# A nanobody against a Streptomyces acyl carrier protein

The target was an acyl carrier protein from Streptomyces, or possibly one domain of it. Proteins of this family carry growing acyl chains between enzymes.

Target sequence: MDATNRDVVSKAIGQYISENFLDGSDVSELAPDTPLVEWGVLSSMNTSLLLAYIQSDLGVAVPPTHLTARNFADLDAITDLVHTLATEAA

Starting nanobody: QVQLVETGGGLVQAGGSLRLSCATSGFDIKGKPSGWYRQAPGKERELVASILSKSYAKYADSVKGRFTISRDNAKNTISLEMNSLKPDDTAVYYCNIPTPGDHLTRNWGQGTQVTVSS

In silico complex, binder last:
């Protein structure tokens, strides 16, 4: 996958969260500002699973210093973080 | 603008059940927290239940195990199933959608009266 394309990143992460942590695989049920941490969708366990997916499928390693509630608050925040890291590595 | 229309209230005996429905328009409720609130005479409005998705719902301690919140994203409706009703549940019930920064006051409808007699 091309992690330097923000739409590709957003779609991949949104699909993963919907399929694995929410009630369905339809990303239309997940908005860019859905409060993932506040509502416990991203627990410590689910965040670890998400990080493994991001590294495996998008090729982006998120440094531990970036593992903050703000950076993982919603899909937009996660997408921005991952896209920024991918473009800085390029 | 956002419109919220509550229905399903009424008079019911203690121990009875009611199902409230909230029709929403003017915005997409998918992926956003939604909730039911109530206000009894002389009291402040309080959160009763809120829902993000089928697996992620929160309830006030006073209604846990008795009330169930649900949402139908295709119909833009939010429902509250109320069982084992008590006189203390008597209130006007409102649905609302909390926004970042908790700007609830702009989204209130007229509400629906629930009266539980002993």
């Amino acid at each position: 996958m091309d992690a330097t394309n923000r739409d590709v990143v957003s779609k991949a992460i949104g699909q993963y969260i919907s399929e694995n942590f929410l009630d369905g695989s339809d990303v239309s049920e997940l908005a860019p500002d859905t409060p993932l941490v506040e509502w416990g969708v991203l627990s410590s366990m689910n965040t670890s699973l998400l990080l493994a997916y991001i590294q495996s499928d998008l090729g982006v390693a998120v440094p531990p210093t970036h593992l903050t509630a703000r950076n993982f608050a919603d899909l937009d925040a996660i997408t921005d973080l991952v896209h920024t890291l991918a473009t800085e590595a390029a | 603008q956002v419109q919220l229309v509550e229905t399903g209230g009424g008079l019911v005996q203690a121990g009875g059940s009611l199902r409230l429905s909230c029709a929403t328009s003017g915005f997409d409720i998918k992926g956003k927290p939604s909730g039911w609130y109530r206000q009894a005479p002389g009291k402040e409005r309080e959160l009763v239940a809120s829902i993000l998705s089928k697996s992620y719902a929160k309830y006030a301690d006073s209604v846990k195990g008795r009330f169930t919140i649900s949402r139908d994203n295709a119909k833009n409706t939010i429902s509250l199933e109320m069982n084992s009703l008590k006189p203390d549940d008597t209130a006007v019930y409102y649905c609302n959608i909390p926004t970042p920064g908790d700007h609830l006051t702009r989204n209130w409808g007229q509400g629906t009266q629930v009266t539980v007699s002993s």

The site was a long, acidic loop on the target, roughly L22 to P35, together with nearby F21, E38, W39 and V41. Residues are numbered sequentially along each chain, not by an antibody scheme. All structures and binding effects described here were computed, and none was measured.

Each mutant was built on the baseline, the best design up to that point, and compared with it.

## CDR1 and CDR2 at the acidic loop

G31I with K32Y, both in CDR1, rendered the binder far less potent in the prediction. Binder G31 had made a backbone hydrogen bond to target T34, and binder K32 a salt bridge to target D33. The mutant had no dependable bound structure, so neither swap could be singled out.

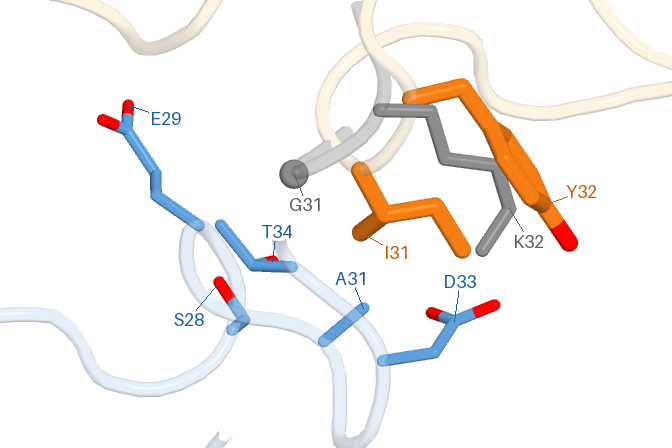
G31I and K32Y, laid onto the baseline pose near target S28, E29, A31, D33 and T34, with old side chains gray, new ones orange and target residues blue. The close-ups each come from a single predicted structure, whose polar contacts are dashed; the description keeps to bonds found in a majority of the models.

Carrying S50Y, L52R and S53N in CDR2, the binder was greatly impaired in predicted binding. Binder S50 had rested against target W39, L52 against target T34, P35 and W39, and S53 had grazed target L22 and D23. The mutant could not be placed reliably. Added bulk and charge may have suited this largely nonpolar patch poorly.

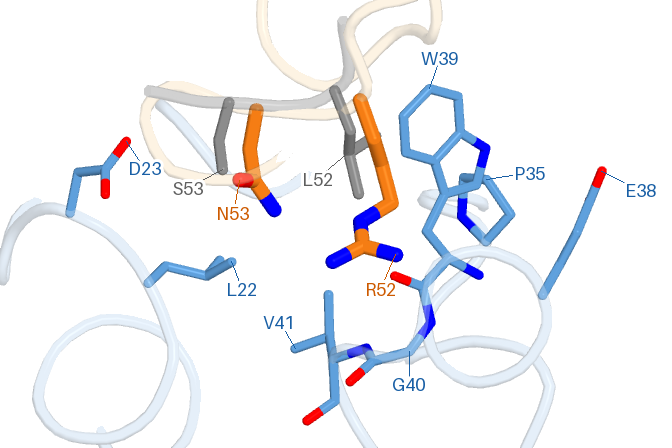
L52R and S53N, laid onto the baseline pose near target L22, D23, P35 and W39.

The computed binding call for G31Q with K54H was a loss. The old residues had made backbone hydrogen bonds to target T34 and D23, respectively. Losing a positive charge beside D23 may have hurt, but the new pose was too uncertain to tell.

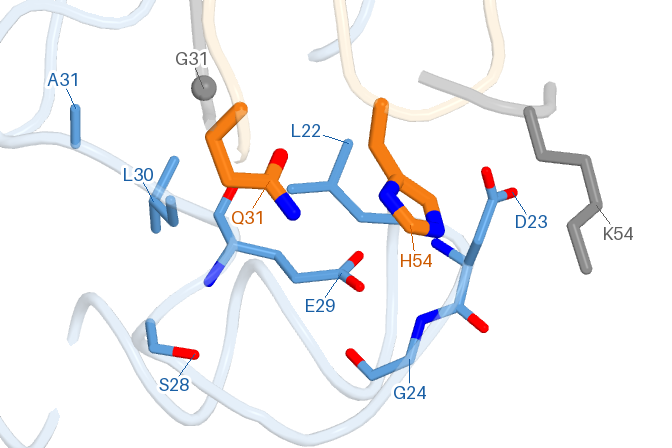
G31Q and K54H, laid onto the baseline pose near target D23, S28, E29 and L30.

Where G31I and S55R were made, predicted affinity climbed, and this mutant became the baseline. Binder I31 kept the bond to target T34, lay against target S28, E29 and L30, and paired its backbone with those of target E29 and A31. Binder K30 gained a salt bridge to target E29, and binder I29 a backbone hydrogen bond to target S28.

In CDR2, R55 gave up the serine's hydrogen bonds to target D23 and only brushed target F21, while binder Y56 lost its bond to the F21 backbone. The closer fit of CDR1 probably outweighed these losses, although the two swaps were not separated.

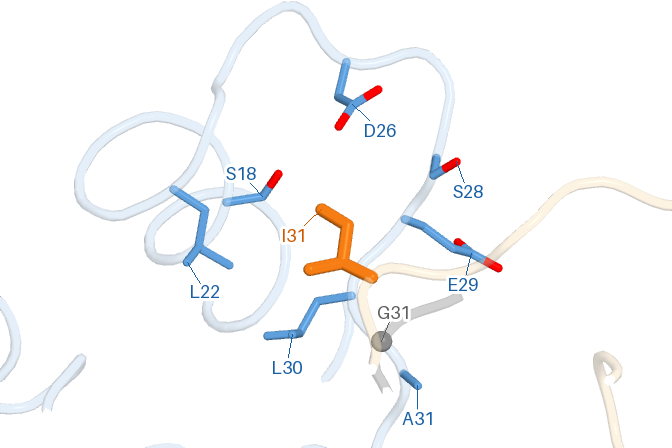
G31I among target L22, S28, E29, L30 and A31.

## The flanks of the CDR1 and CDR2 contacts

S50D, S53I and R55P together made the binder far less potent in the model. Binder S50 had touched target W39, while S53 and R55 had lightly met the target's F21 to D23 stretch. No trustworthy pose emerged. An extra negative charge facing an acidic target, or a proline constraining CDR2, could have contributed.

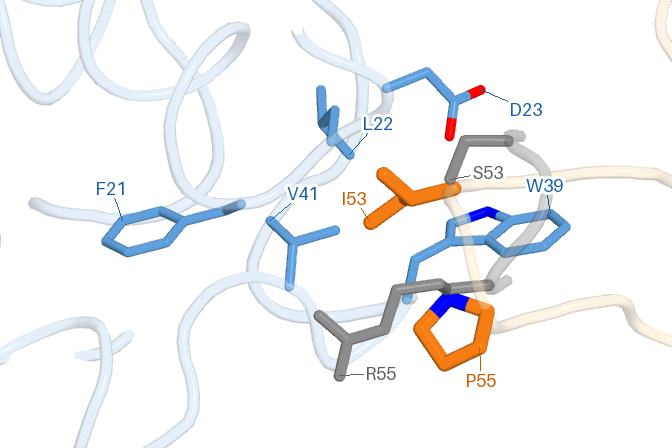
S53I and R55P, laid onto the baseline pose near target F21, L22 and D23.

With I29T, the binder was essentially unchanged in predicted binding, and the baseline stood. Binder T29 only skimmed target S28 and E29, and the backbone bond to S28 disappeared, as did the salt bridge from binder K32 to target D33. Neither bond seemed essential here.

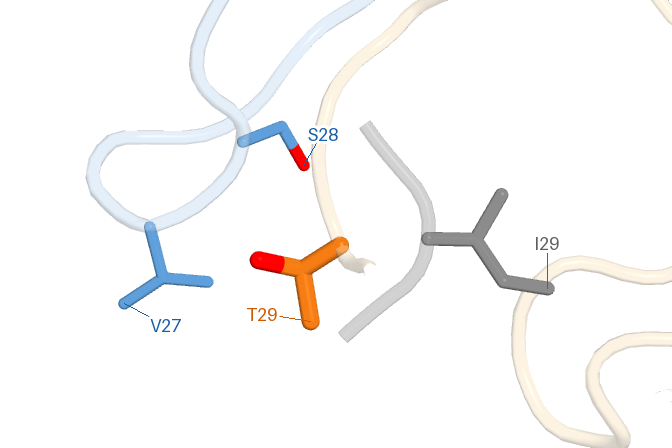
I29T beside target V27 and S28.

For I31L with the CDR3 swap H103G, the computed call was a loss. Binder L31 still met target E29, L30 and T34, but lost the contact with S28 and the backbone pairing with A31. Binder I29 and K30 also lost their bonds to the loop, and new hydrogen bonds from binder Y56 and K58 evidently did not compensate. Isoleucine's branching near the backbone may have fitted better, though the loss of H103's faint contact with target D33 could also have mattered.

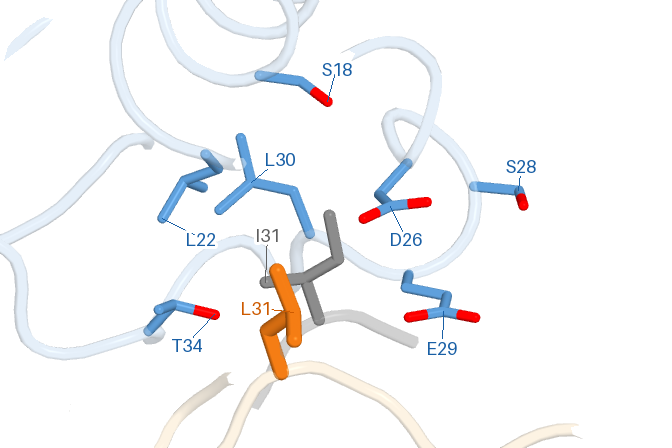
I31L among target S28, E29, L30 and T34.

When I51M was made alone, predicted affinity fell sharply. Either side chain at this CDR2 position hardly reached target W39. Yet binder K54 and R71 picked up bonds to target D26, while binder I29 and K30 lost their hold on target S28, E29 and A31. The isoleucine probably supported the binder's loop arrangement from behind the interface.

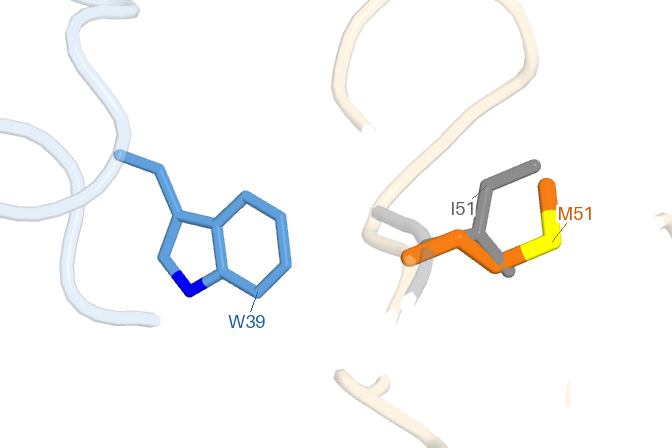
I51M near target W39.

## The edge at D33 and the neighboring surface

K32Y, K54E and H103G left the binder far less potent by prediction. Binder K32 had formed a salt bridge with target D33, H103 had grazed that residue, and K54 had made a backbone bond to target D23. The new pose was unreliable, but replacing two lysines and adding a glutamate plausibly worked against this acidic loop.

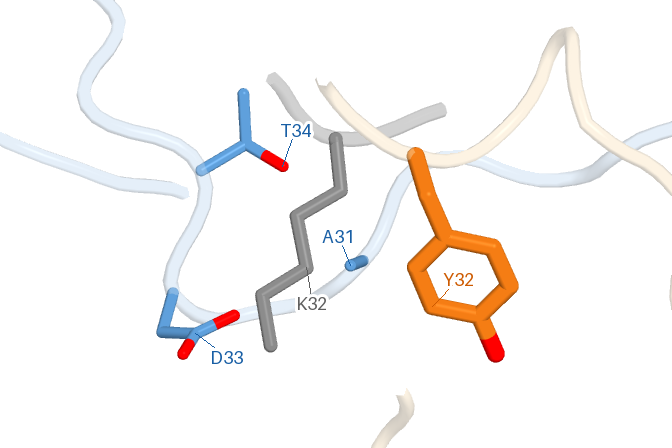
K32Y, laid onto the baseline pose near target A31, D33 and T34.

Bearing K32Y, L52I and Y56F, the binder was severely impaired in modelled binding. Besides the salt bridge from binder K32, these swaps involved L52 and Y56, which together had covered target L22, T34, W39 and V41. Both CDR2 swaps were chemically conservative, yet no convincing pose resulted, and the cause remained unresolved.

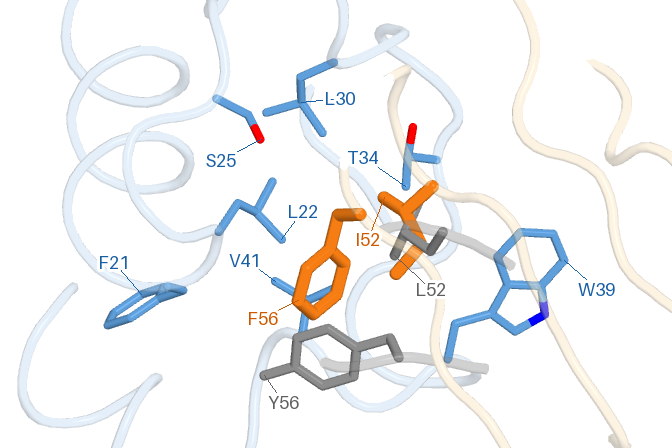
L52I and Y56F near target F21, L22, T34, W39 and V41.

The predicted call for K32H was a gain, and it entered the baseline. The lysine had touched target A31 and formed a salt bridge with D33. The histidine lay against target A31, D33 and T34 and made a hydrogen bond to D33. A flat ring covering more of the loop apparently served better than a flexible, charged chain.

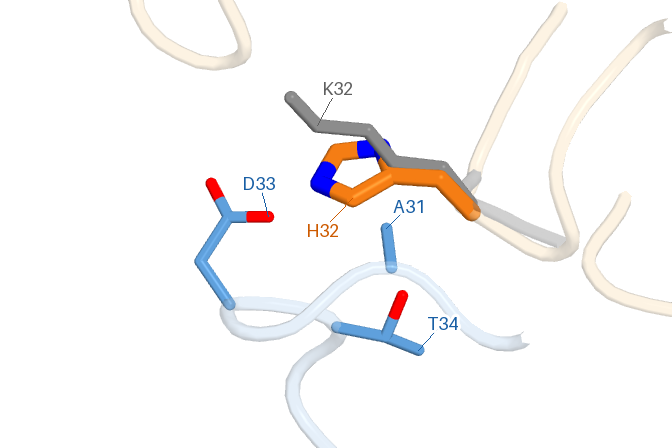
K32H beside target A31, D33 and T34.

Where H32Y and G101R were made, computed affinity was roughly preserved, and neither swap was kept from this mutant. Binder Y32 covered the same three target residues without the hydrogen bond, suggesting that the ring mattered more than the bond. CDR3 position 101 made no lasting contact as either residue. Tyrosine at 32 was thus tolerable here, despite the earlier losses in other combinations.

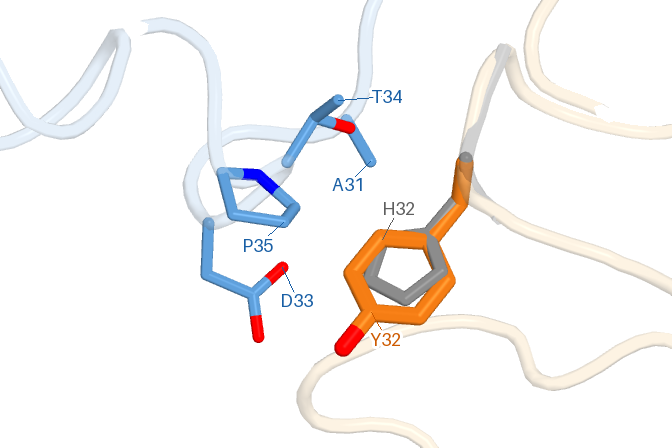
H32Y beside target A31, D33, T34 and P35.

A57T rendered the binder neither more nor less potent in the prediction and was set aside. Both side chains at this CDR2 position stayed at the fringe of target W39. A new hydrogen bond from binder S53 to the backbone of target L22 brought no evident benefit.

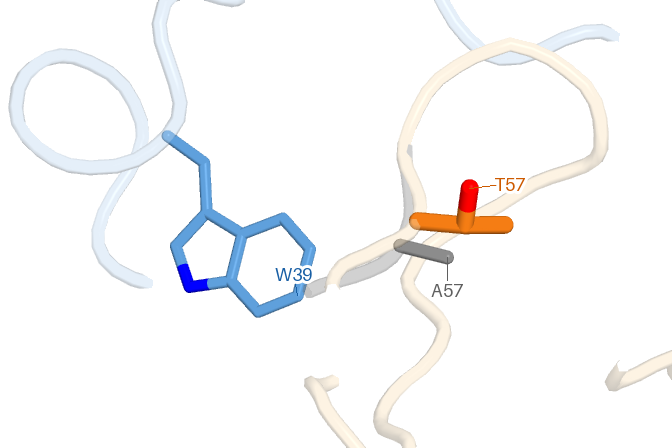
A57T near target W39.

Carrying D28T, I29P and H32Y, the binder was improved in predicted binding and became the baseline. Binder T28 lightly touched target V27 and S28, where the aspartate had made no steady contact. P29 grazed target S28 much as isoleucine had, and Y32 kept the ring contacts without the bond to target D33. These contacts did little to explain the gain. Removing a negative charge or stiffening CDR1 may have helped, but no swap was isolated.

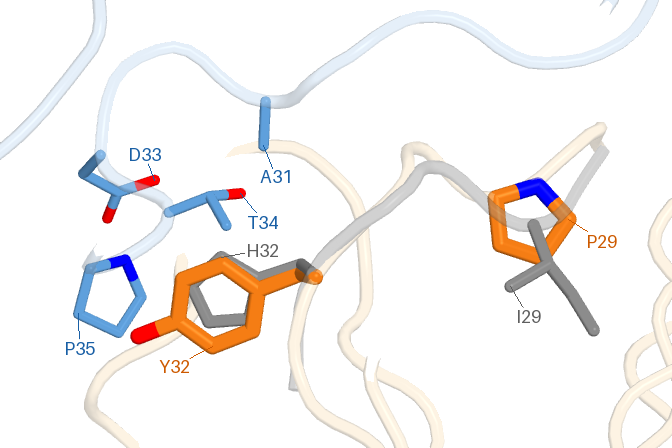
H32Y and I29P, shown with target A31, D33, T34 and P35.

## The patch between L22 and W39

The computed call for L52F was a large loss. The phenylalanine kept the leucine's contacts with target L22, T34 and W39 and also reached target L36 and V41. Binder I31 gained contact with target L22, while binder S53 lost it. Touching more of the target was no advantage, perhaps because the rigid ring crowded a space that leucine already filled.

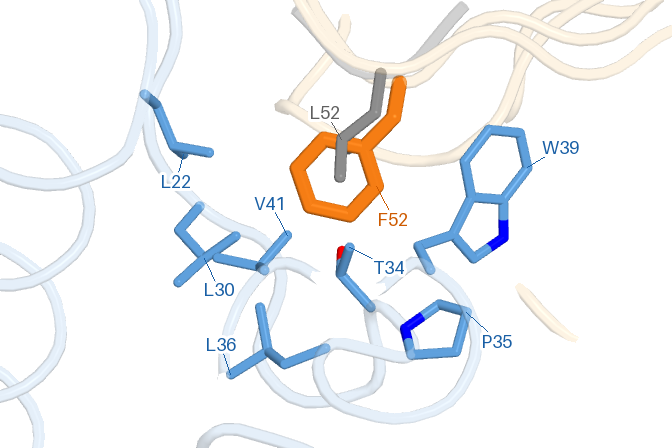
L52F among target L22, T34, L36, W39 and V41.

With L52A and Y56Q, predicted affinity dropped steeply. The old pair had covered target L22, T34, W39 and V41, whereas binder A52 only brushed that patch and Q56 just reached target F21. The pose shifted, bringing binder Y37 against target E38 and costing binder I31 its backbone pairing with target E29. Stripping nonpolar bulk from CDR2 seemed to unsettle CDR1 as well.

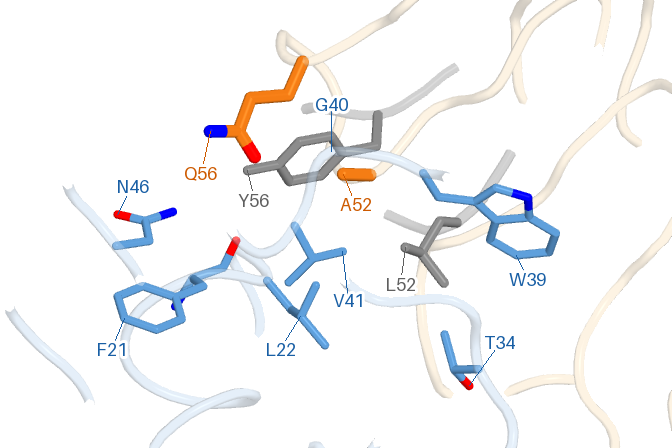
L52A and Y56Q near target F21, L22, T34, W39 and V41.

L52W with R55Y made the binder far less potent in the model. Binder L52 had occupied the nonpolar patch, and R55 by then lay against target F21 and made a hydrogen bond to its backbone. The mutant had no credible pose. Crowding by tryptophan would agree with the L52F result, though losing the arginine may also have counted.

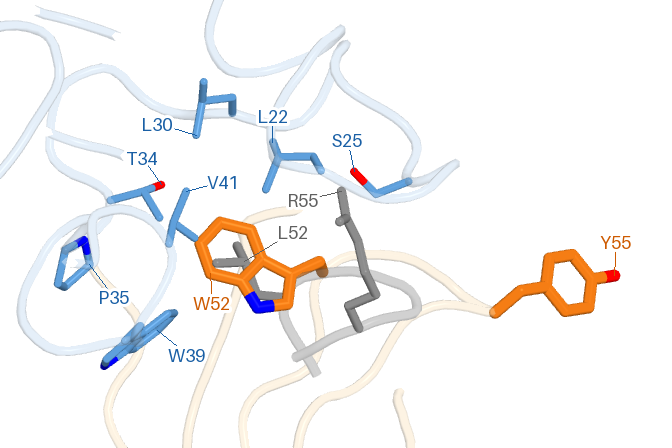
L52W and R55Y, laid onto the baseline pose near target L22, T34, W39 and V41.

## The whole interface

The best design carried D28T, I29P, G31I, K32Y and S55R relative to the start. Its predicted binding was far better, and its interface was modelled with confidence.

Final nanobody: QVQLVETGGGLVQAGGSLRLSCATSGFTPKIYPSGWYRQAPGKERELVASILSKRYAKYADSVKGRFTISRDNAKNTISLEMNSLKPDDTAVYYCNIPTPGDHLTRNWGQGTQVTVSS

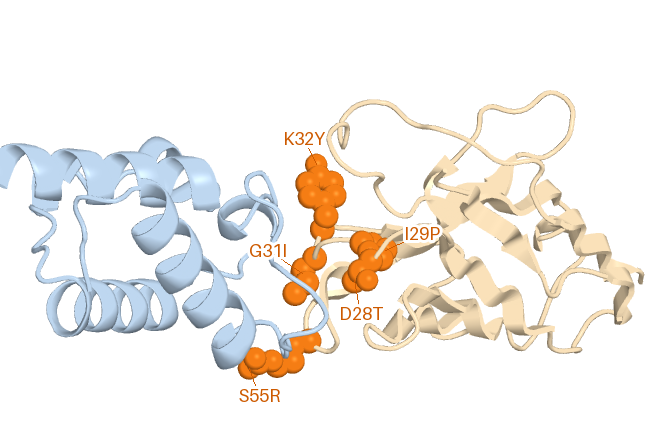
The final complex, with the target pale blue, the binder pale orange and side chains that differ from the start as orange spheres.

The predictions favored a binder that held two neighboring surfaces. Along the target's S28 to T34 stretch, they favored isoleucine at binder position 31 with its backbone paired to the loop, K30 opposite target E29, and a histidine or tyrosine ring at 32. Positions 29 and 57 tolerated threonine, and CDR3 made little contact.

On the target's L22, W39 and V41 patch, the favored arrangement was leucine at binder position 52 and tyrosine at 56. Binder P33, S50 and K58 surrounded target W39, while K54 and R55 met target D23 and F21.

The predictions argued most directly against phenylalanine at 52 and methionine at 51. Every other replacement tried at 52, and each new acidic residue in CDR2, also fared badly, though only in combination with other swaps. Overall, they favored side chains that fitted the patch while leaving CDR1 seated on the target's loop.